# Mutating a minibinder against a fungal tautomerase-like protein

The target was a tautomerase cis-CaaD-like domain-containing protein from the fungal order Dothideales, possibly one domain of a longer chain.

Target sequence: MPAYEVEHITRLTDDQKDQLAEAITKIHSQQFSTPKLFVNVRITDVSNHRTYVAGKQYKSNRIFAYVRHGPSRTQSDYDAVSNALEEAWNTIVPGTELRLVMFYGAIVAGMEAGLNIPPAGQDAAWIMENWDKFVERADAGDEHFKDLVEEYKGRN

The site lay mostly on helices near the target's C-terminus. A 73-residue minibinder addressed it with its third and fourth helices.

Starting binder: GAMDFKKSFLKKAVKDGIIDDDARKAAEKYVSENGREKLEKAKSKRRQVIIIIQLMSEQGLSQDAQLALFHSQ

In silico complex, binder last:
């Protein structure tokens, strides 16, 4: 359900991009109980874009997180994610700065993989109600849904 | 019946370390008081599991625990 947008000015290898997407997915999934299949990451080279800080041109690496928000989610939850993302960046892309992580808690509804997404904090209930659909898609040969089914077999 | 399944499900949840015995006792009471009719009408064990977990969620069961219970079968 979230959409993370990594905007980078630092040159990233394909391996660094894969590691960043994996780290973002793991951090969000662990914090909010969201299945990994429903964590979206886009990585965009913005080194040719004009960007400004304090009214002056300033190129930077940034992460924007578009998320659901609701009573179950606190400032402390978002701060924990922000700090974990900065730590992951520093490990994966050493010697560079992640300038900001910013959350937009404005996702009120949507469709993802042909399903209406749940309110924030209802991920588990939604997974349980749709579990047979997930298995059906996996059995029909969808590798992404096979990975989802395997993800939850390991939770036992 | 459905109430016997509820009892065995909750006992297994403690054995598996997903909930403690105080949580089991609270769930036994709440599910019996609020979920009997829904559980007795359920057409499958899968539906019974979902009903029990949803009722426990109303009492504050974490999402991680909900998923662990659901997939522990």
């Amino acid at each position: 359900m979230p959409a993370y947008e990594v905007e980078h000015i630092t040159r990233l290898t394909d391996d660094q991009k894969d590691q960043l997407a994996e780290a973002i997915t793991k951090i969000h999934s662990q914090q909010f109980s969201t299945p990994k299949l429903f964590v979206n990451v886009r990585i965009t080279d913005v080194s040719n874009h004009r960007t400004y800080v304090a009214g002056k041109q300033y190129k930077s690496n940034r992460i924007f997180a578009y998320v659901r928000h609701g009573p179950s989610r606190t400032q402390s939850d978002y701060d924990a994610v922000s700090n974990a993302l900065e730590e992951a960046w520093n490990t994966i892309v050493p010697g560079t700065e992640l300038r900001l992580v910013m959350f937009y808690g404005a996702i009120v509804a949507g469709m993802e993989a042909g399903l209406n997404i749940p309110p924030a904090g209802q991920d588990a209930a939604w997974i349980m109600e749709n579990w047979d659909k997930f298995v059906e898609r996996a059995d029909a040969g969808d590798e992404h849904f096979k990975d989802l089914v395997e993800e939850y077999k390991g939770r036992n | 019946g459905a109430m016997d399944f509820k009892k065995s499900f909750l006992k297994k949840a403690v054995k598996d370390g997903i909930i403690d015995d105080d949580a089991r006792k609270a769930a036994e009471k709440y599910v019996s008081e609020n979920g009997r009719e829904k559980l007795e009408k359920a057409k499958s064990k899968r539906r019974q599991v979902i009903i029990i977990i949803q009722l426990m969620s109303e009492q504050g069961l974490s999402q991680d625990a909900q998923l662990a219970l659901f997939h522990s079968q």

On the target, Ala124, Ile127, Met128, Trp131 and Tyr152 formed a largely nonpolar surface. Around it lay the charged Asp123, Glu129, Asp132 and Arg155, and the loop residues Ser33, Gly121 and Asn156.

Every structure and binding outcome here was computed, with no affinity measurement behind it. A script chose the mutations, which were all in the binder, and each variant was built on and compared with the baseline, the best design up to that point.

## Glutamine 63 to arginine

The binder's Gln63, in helix 4, lay against the target's Ser33, Gly121 and Ala124 and hydrogen-bonded to the backbone of Asp123 and Ala124. Mutating it to arginine was predicted to impair binding. The variant could not be placed reliably on the target. An amide can both donate and accept hydrogen bonds, whereas the longer arginine side chain only donates, so it probably could not reproduce the fit.

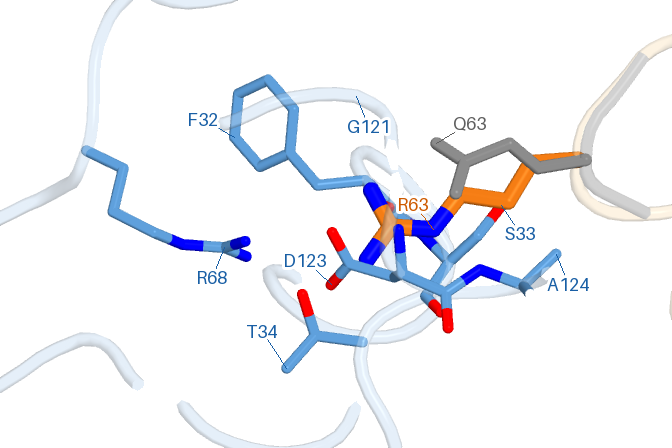
Glutamine 63 to arginine, overlaid on the baseline pose near target Ser33, Gly121, Asp123 and Ala124, with the old side chain gray, the new one orange and target residues blue. Only one of the repeated predictions is pictured each time, with dashes for its possible hydrogen bonds; some don't hold up in repeat predictions, and the text doesn't count them.

## Leucine 67 to alanine

Leu67, a turn further along helix 4, rested on the target's Ala124, Ile127 and Tyr152. With alanine there, the modelled interface deteriorated. No dependable pose emerged, plausibly because a methyl group left much of this hydrophobic patch uncovered.

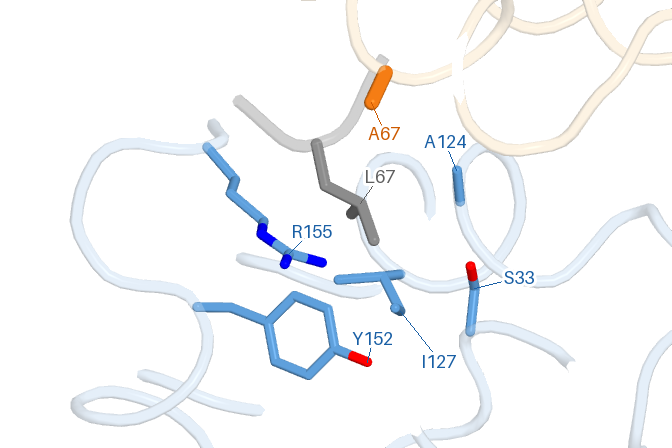
Leucine 67 to alanine, with target Ala124, Ile127 and Tyr152.

## Glutamine 54 to phenylalanine

In helix 3, Gln54 hydrogen-bonded to the target's Glu129. The phenylalanine variant was less likely to bind, by the model, and its position on the target was uncertain. A bulky nonpolar ring may have been a poor neighbour for the carboxylate.

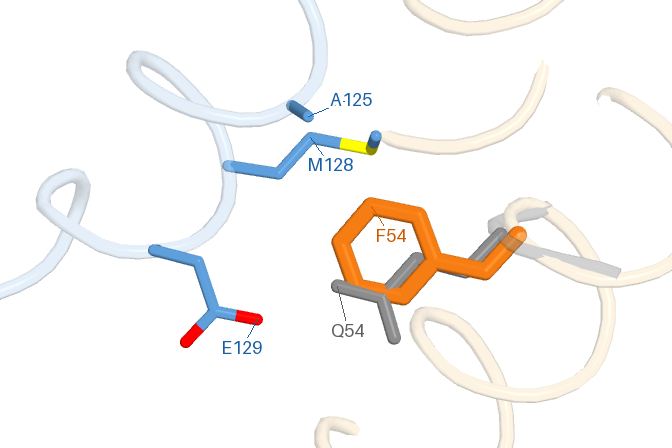
Glutamine 54 to phenylalanine, with target Ala125, Met128 and Glu129.

## Arginine 46 to glutamine

Arg46, also in helix 3, formed a salt bridge with the target's Asp132. The mutation to glutamine was predicted to be beneficial, and this variant became the baseline. Gln46 hydrogen-bonded to the same aspartate, so the charge appeared dispensable. Perhaps the shorter side chain suited the spacing better, though the contacts alone did not explain the gain.

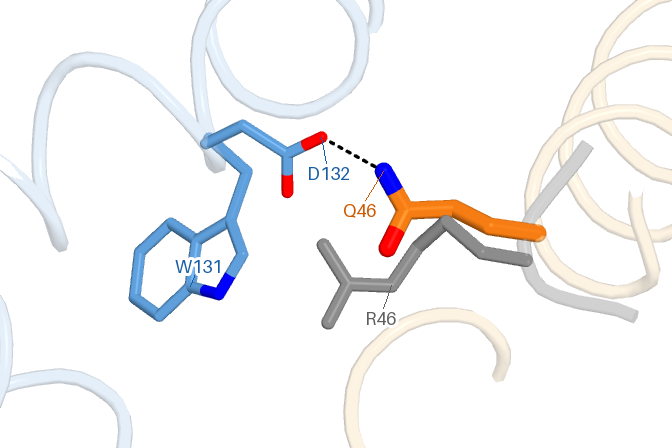
Arginine 46 to glutamine, with target Trp131 and Asp132.

## Glutamine 66 to leucine

Gln66, in helix 4, leaned on the target's Ala124. When it became leucine, predicted binding was sharply reduced. The model found no convincing arrangement for the pair. Although alanine is a nonpolar partner, this position may have needed glutamine's slimmer shape or its polar tip.

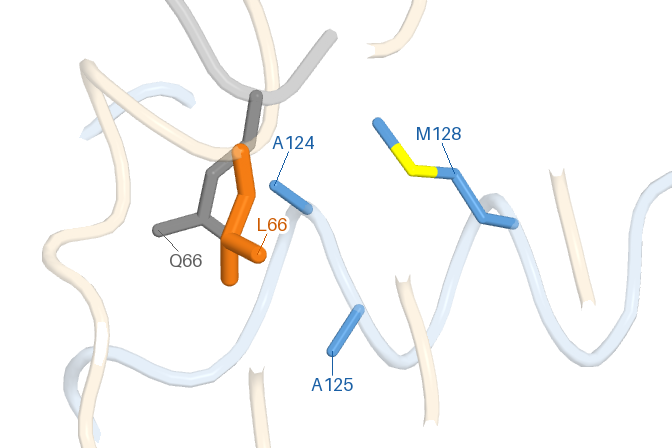
Glutamine 66 to leucine, with target Ala124, Ala125 and Met128.

## Glutamine 63 to tyrosine

Here tyrosine replaced the glutamine that bonded to the backbone of the target's Asp123 and Ala124. The mutation was predicted to be strongly deleterious, and the binding mode became unclear. A rigid ring, like arginine before it, probably could not present the right groups to that backbone.

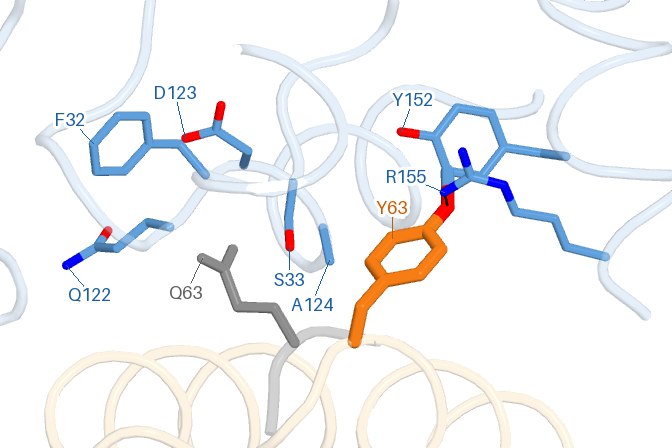
Glutamine 63 to tyrosine, with target Phe32, Ser33, Asp123 and Ala124.

## Arginine 47 to tyrosine, alanine 68 to leucine and serine 72 to asparagine

Arg47, in helix 3, made a salt bridge with the target's Glu129, while Ala68 and Ser72, in helix 4, only grazed Arg155 and Asn156, respectively. With all three mutated, the modelled interface deteriorated badly and no pose could be trusted. Losing the salt bridge was one possible cause, but the mutations could not be separated.

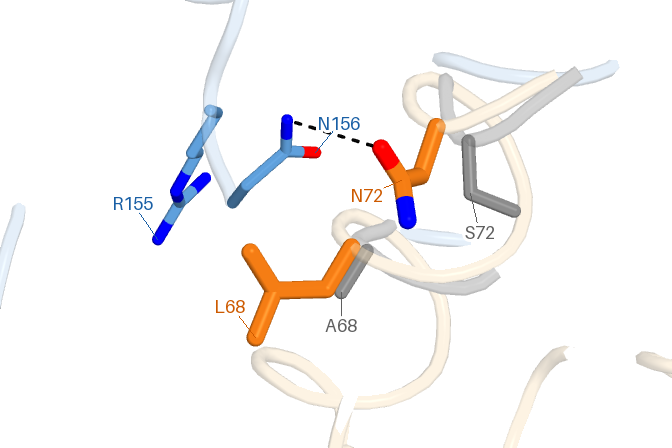
Alanine 68 to leucine and serine 72 to asparagine, with target Arg155 and Asn156.

## Glutamine 66 to arginine, leucine 67 to arginine and histidine 71 to asparagine

In this baseline, Gln66 and Leu67 met the target around Ala124, and His71 lay against Trp131, Tyr152 and Arg155, with a backbone hydrogen bond to Asn156. The triple variant was far less likely to bind, by the model, and had no well-defined placement. Adding charges and removing a ring presumably suited the nonpolar surface poorly, although no single mutation could be blamed.

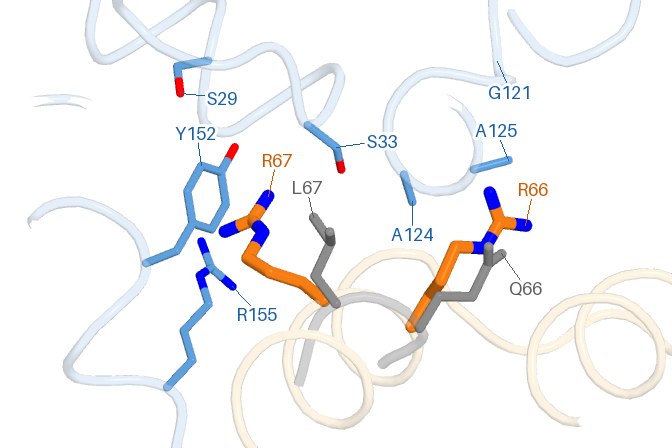
Leucine 67 to arginine and glutamine 66 to arginine, overlaid on the baseline pose near target Ala124, Tyr152 and Arg155.

## Alanine 68 to isoleucine, phenylalanine 70 to methionine and serine 72 to lysine

Phe70, in helix 4, sat against the target's Met128 and Trp131, while Ala68 and Ser72 were peripheral. Together, these mutations were predicted to impair binding severely. The complex was too uncertain for contacts to be read, leaving open whether the lost ring or the larger edge residues mattered more.

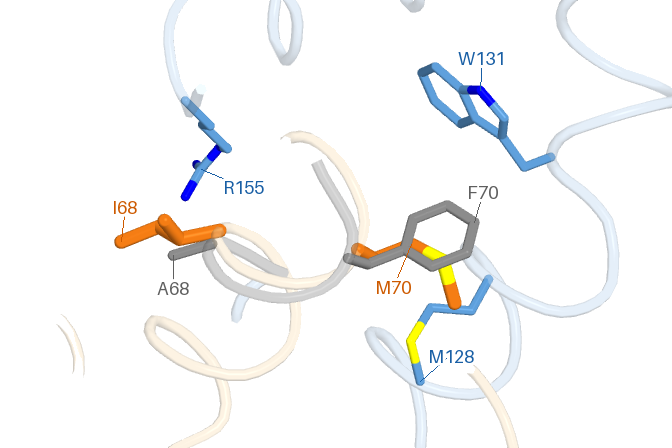
Phenylalanine 70 to methionine and alanine 68 to isoleucine, overlaid on the baseline pose near target Met128, Trp131 and Arg155.

## Glutamine 46 to tryptophan, glutamine 63 to threonine and leucine 67 to tryptophan

Gln46 bonded to the target's Asp132, Gln63 bonded to its backbone, and Leu67 covered the patch at Ile127. Predicted binding was greatly reduced in the combined variant, which lacked a credible pose. Threonine may have been too short and the tryptophans too large, but their shares were unknown.

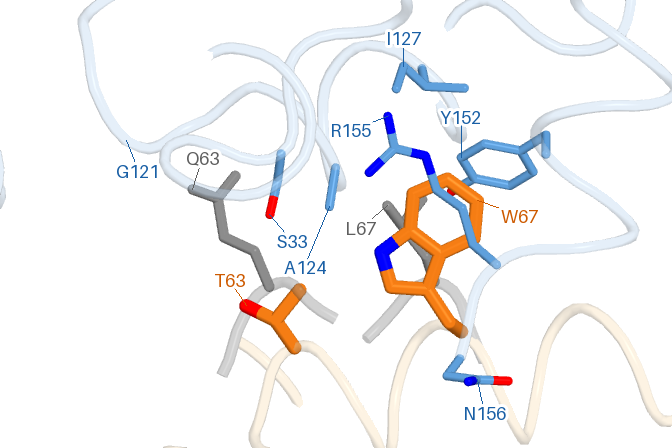
Leucine 67 to tryptophan and glutamine 63 to threonine, with target Ser33, Ala124, Ile127 and Tyr152.

## Leucine 67 to methionine

Methionine, of similar size, replaced the leucine lying on the target's Ala124, Ile127 and Tyr152. The modelled interface deteriorated markedly, with no reliable docking geometry. Taken with the alanine variant, this suggested that the patch needed leucine's branched shape as well as its hydrophobicity.

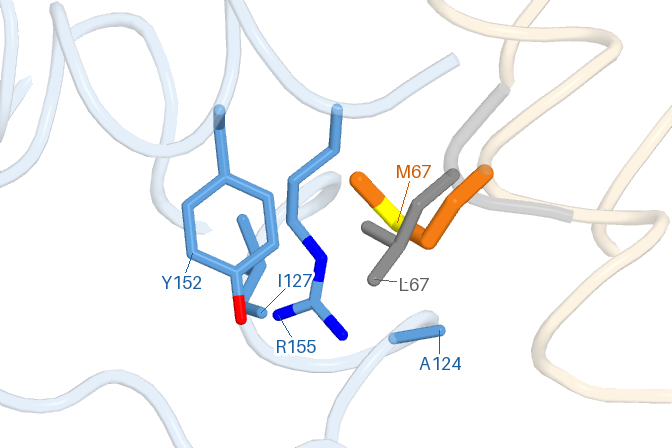
Leucine 67 to methionine, with target Ala124, Ile127 and Tyr152.

## Phenylalanine 70 to methionine

This time the ring against the target's Met128 and Trp131 was replaced on its own. The mutation was predicted to be highly deleterious, and the pose was again unresolved. It could therefore have been enough to explain the earlier triple variant containing it. A flexible chain probably could not match the broad face that phenylalanine offered to sulfur and indole.

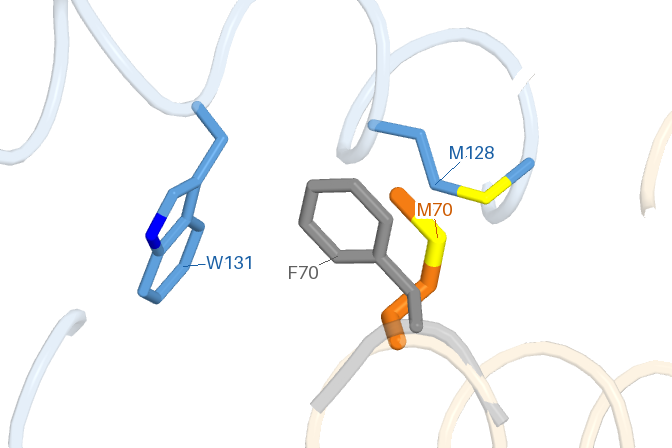
Phenylalanine 70 to methionine, overlaid on the baseline pose near target Met128 and Trp131.

## Histidine 71 to phenylalanine

His71, near the end of helix 4, contacted the target's Trp131, Tyr152, Arg155 and Asn156. With phenylalanine in its place, the modelled interface improved greatly, and the mutation joined Gln46 in the baseline. Phe71 kept Trp131 and Tyr152 as partners and also reached Ile127. A larger, nonpolar ring likely suited these neighbours better than imidazole, whose nitrogens are costly to shield from water.

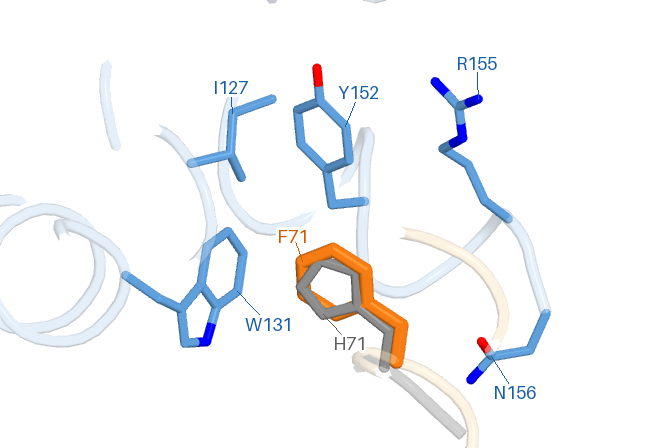
Histidine 71 to phenylalanine, with target Ile127, Trp131 and Tyr152.

## Alanine 65 to lysine

Ala65, in helix 4, had no persistent contact with the target. Its mutation to lysine was predicted to impair binding substantially. Lys65 made no lasting contact either, but the interface shifted: the binder's Gln63 left Ser33 and Gly121, Gln54 lost its bond to Glu129, and Gln66 picked up Met128. The effect seemed indirect, perhaps through a change in how helix 4 sat.

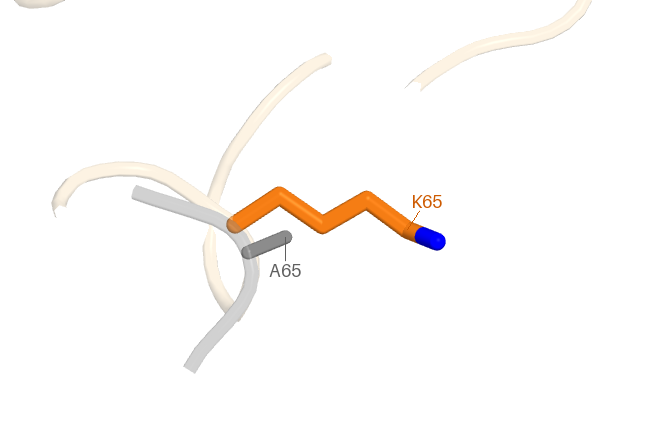
Alanine 65 to lysine, with no target residue near enough to be drawn.

## Alanine 13 to glycine, glutamine 48 to alanine and glutamine 54 to asparagine

Neither Ala13, in helix 1, nor Gln48, in helix 3, consistently touched the target, whereas Gln54 hydrogen-bonded to Glu129. Predicted binding was improved, and all three mutations entered the baseline. Gly13 and Ala48 still made no stable contact, and Asn54 gave up the hydrogen bond, only brushing the target's Ala125 and Met128. That bond thus seemed unnecessary, but the contacts did not explain the gain, and no one mutation could be credited.

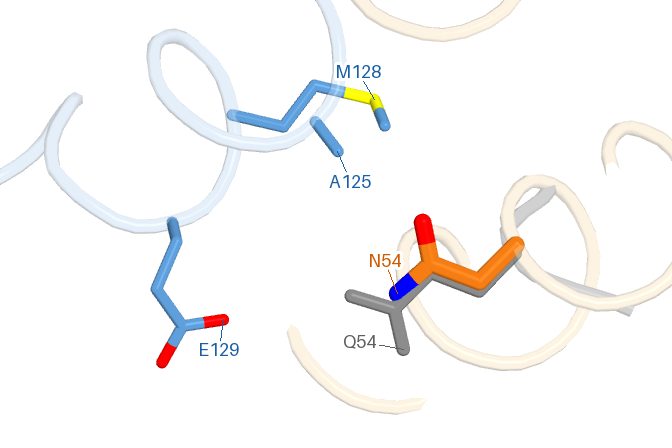
Glutamine 54 to asparagine, with target Ala125, Met128 and Glu129.

## Phenylalanine 70 to tyrosine

This mutation added a hydroxyl to the ring lying on the target's Met128 and Trp131. The variant was less likely to bind, by the model. Tyr70 kept both partners but gained no hydrogen bond, so the hydroxyl may have brought crowding or a desolvation cost without compensation.

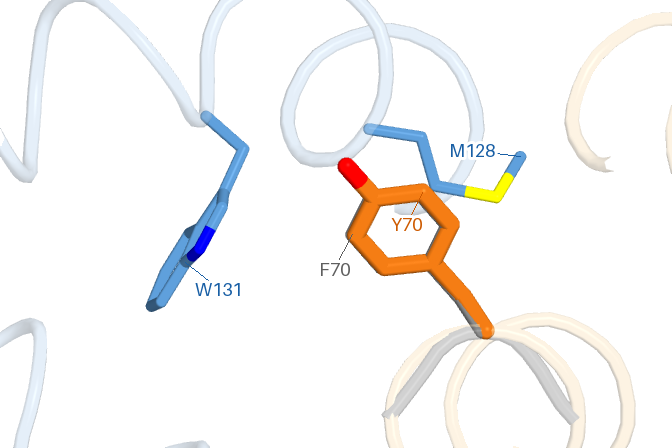
Phenylalanine 70 to tyrosine, with target Met128 and Trp131.

## The best design

The best design carried alanine 13 to glycine, arginine 46 to glutamine, glutamine 48 to alanine, glutamine 54 to asparagine and histidine 71 to phenylalanine. Its predicted binding was much improved over the start, and its interface was modelled with confidence.

Final binder: GAMDFKKSFLKKGVKDGIIDDDARKAAEKYVSENGREKLEKAKSKQRAVIIIINLMSEQGLSQDAQLALFFSQ

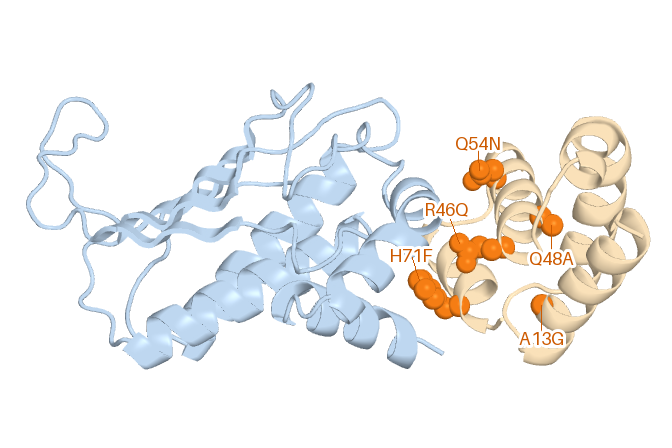
The final complex, with the target pale blue, the binder pale orange and the side chains that differ from the start as orange spheres.

## What the predictions favored at this site

The predictions favored a closely fitted hydrophobic face on binder helix 4: leucine at 67 against the target's Ala124, Ile127 and Tyr152, phenylalanine at 70 against Met128 and Trp131, and phenylalanine at 71 against Ile127, Trp131 and Tyr152. The binder's Ile50 and Ile53 also covered Met128 but were never varied.

Around that core, they favored glutamine at 63 for the backbone of the target's Asp123 and Ala124, at 66 against Ala124, and at 46 for Asp132. Salt bridges from binder Arg47 to Glu129 and binder Asp64 to Arg155 persisted, though neither was tested alone.

The model disfavored arginine or tyrosine at 63, leucine at 66, alanine or methionine at 67, methionine or tyrosine at 70, and phenylalanine at 54, where asparagine was tolerated. It also disfavored lysine at 65, even though that position made no steady contact with the target.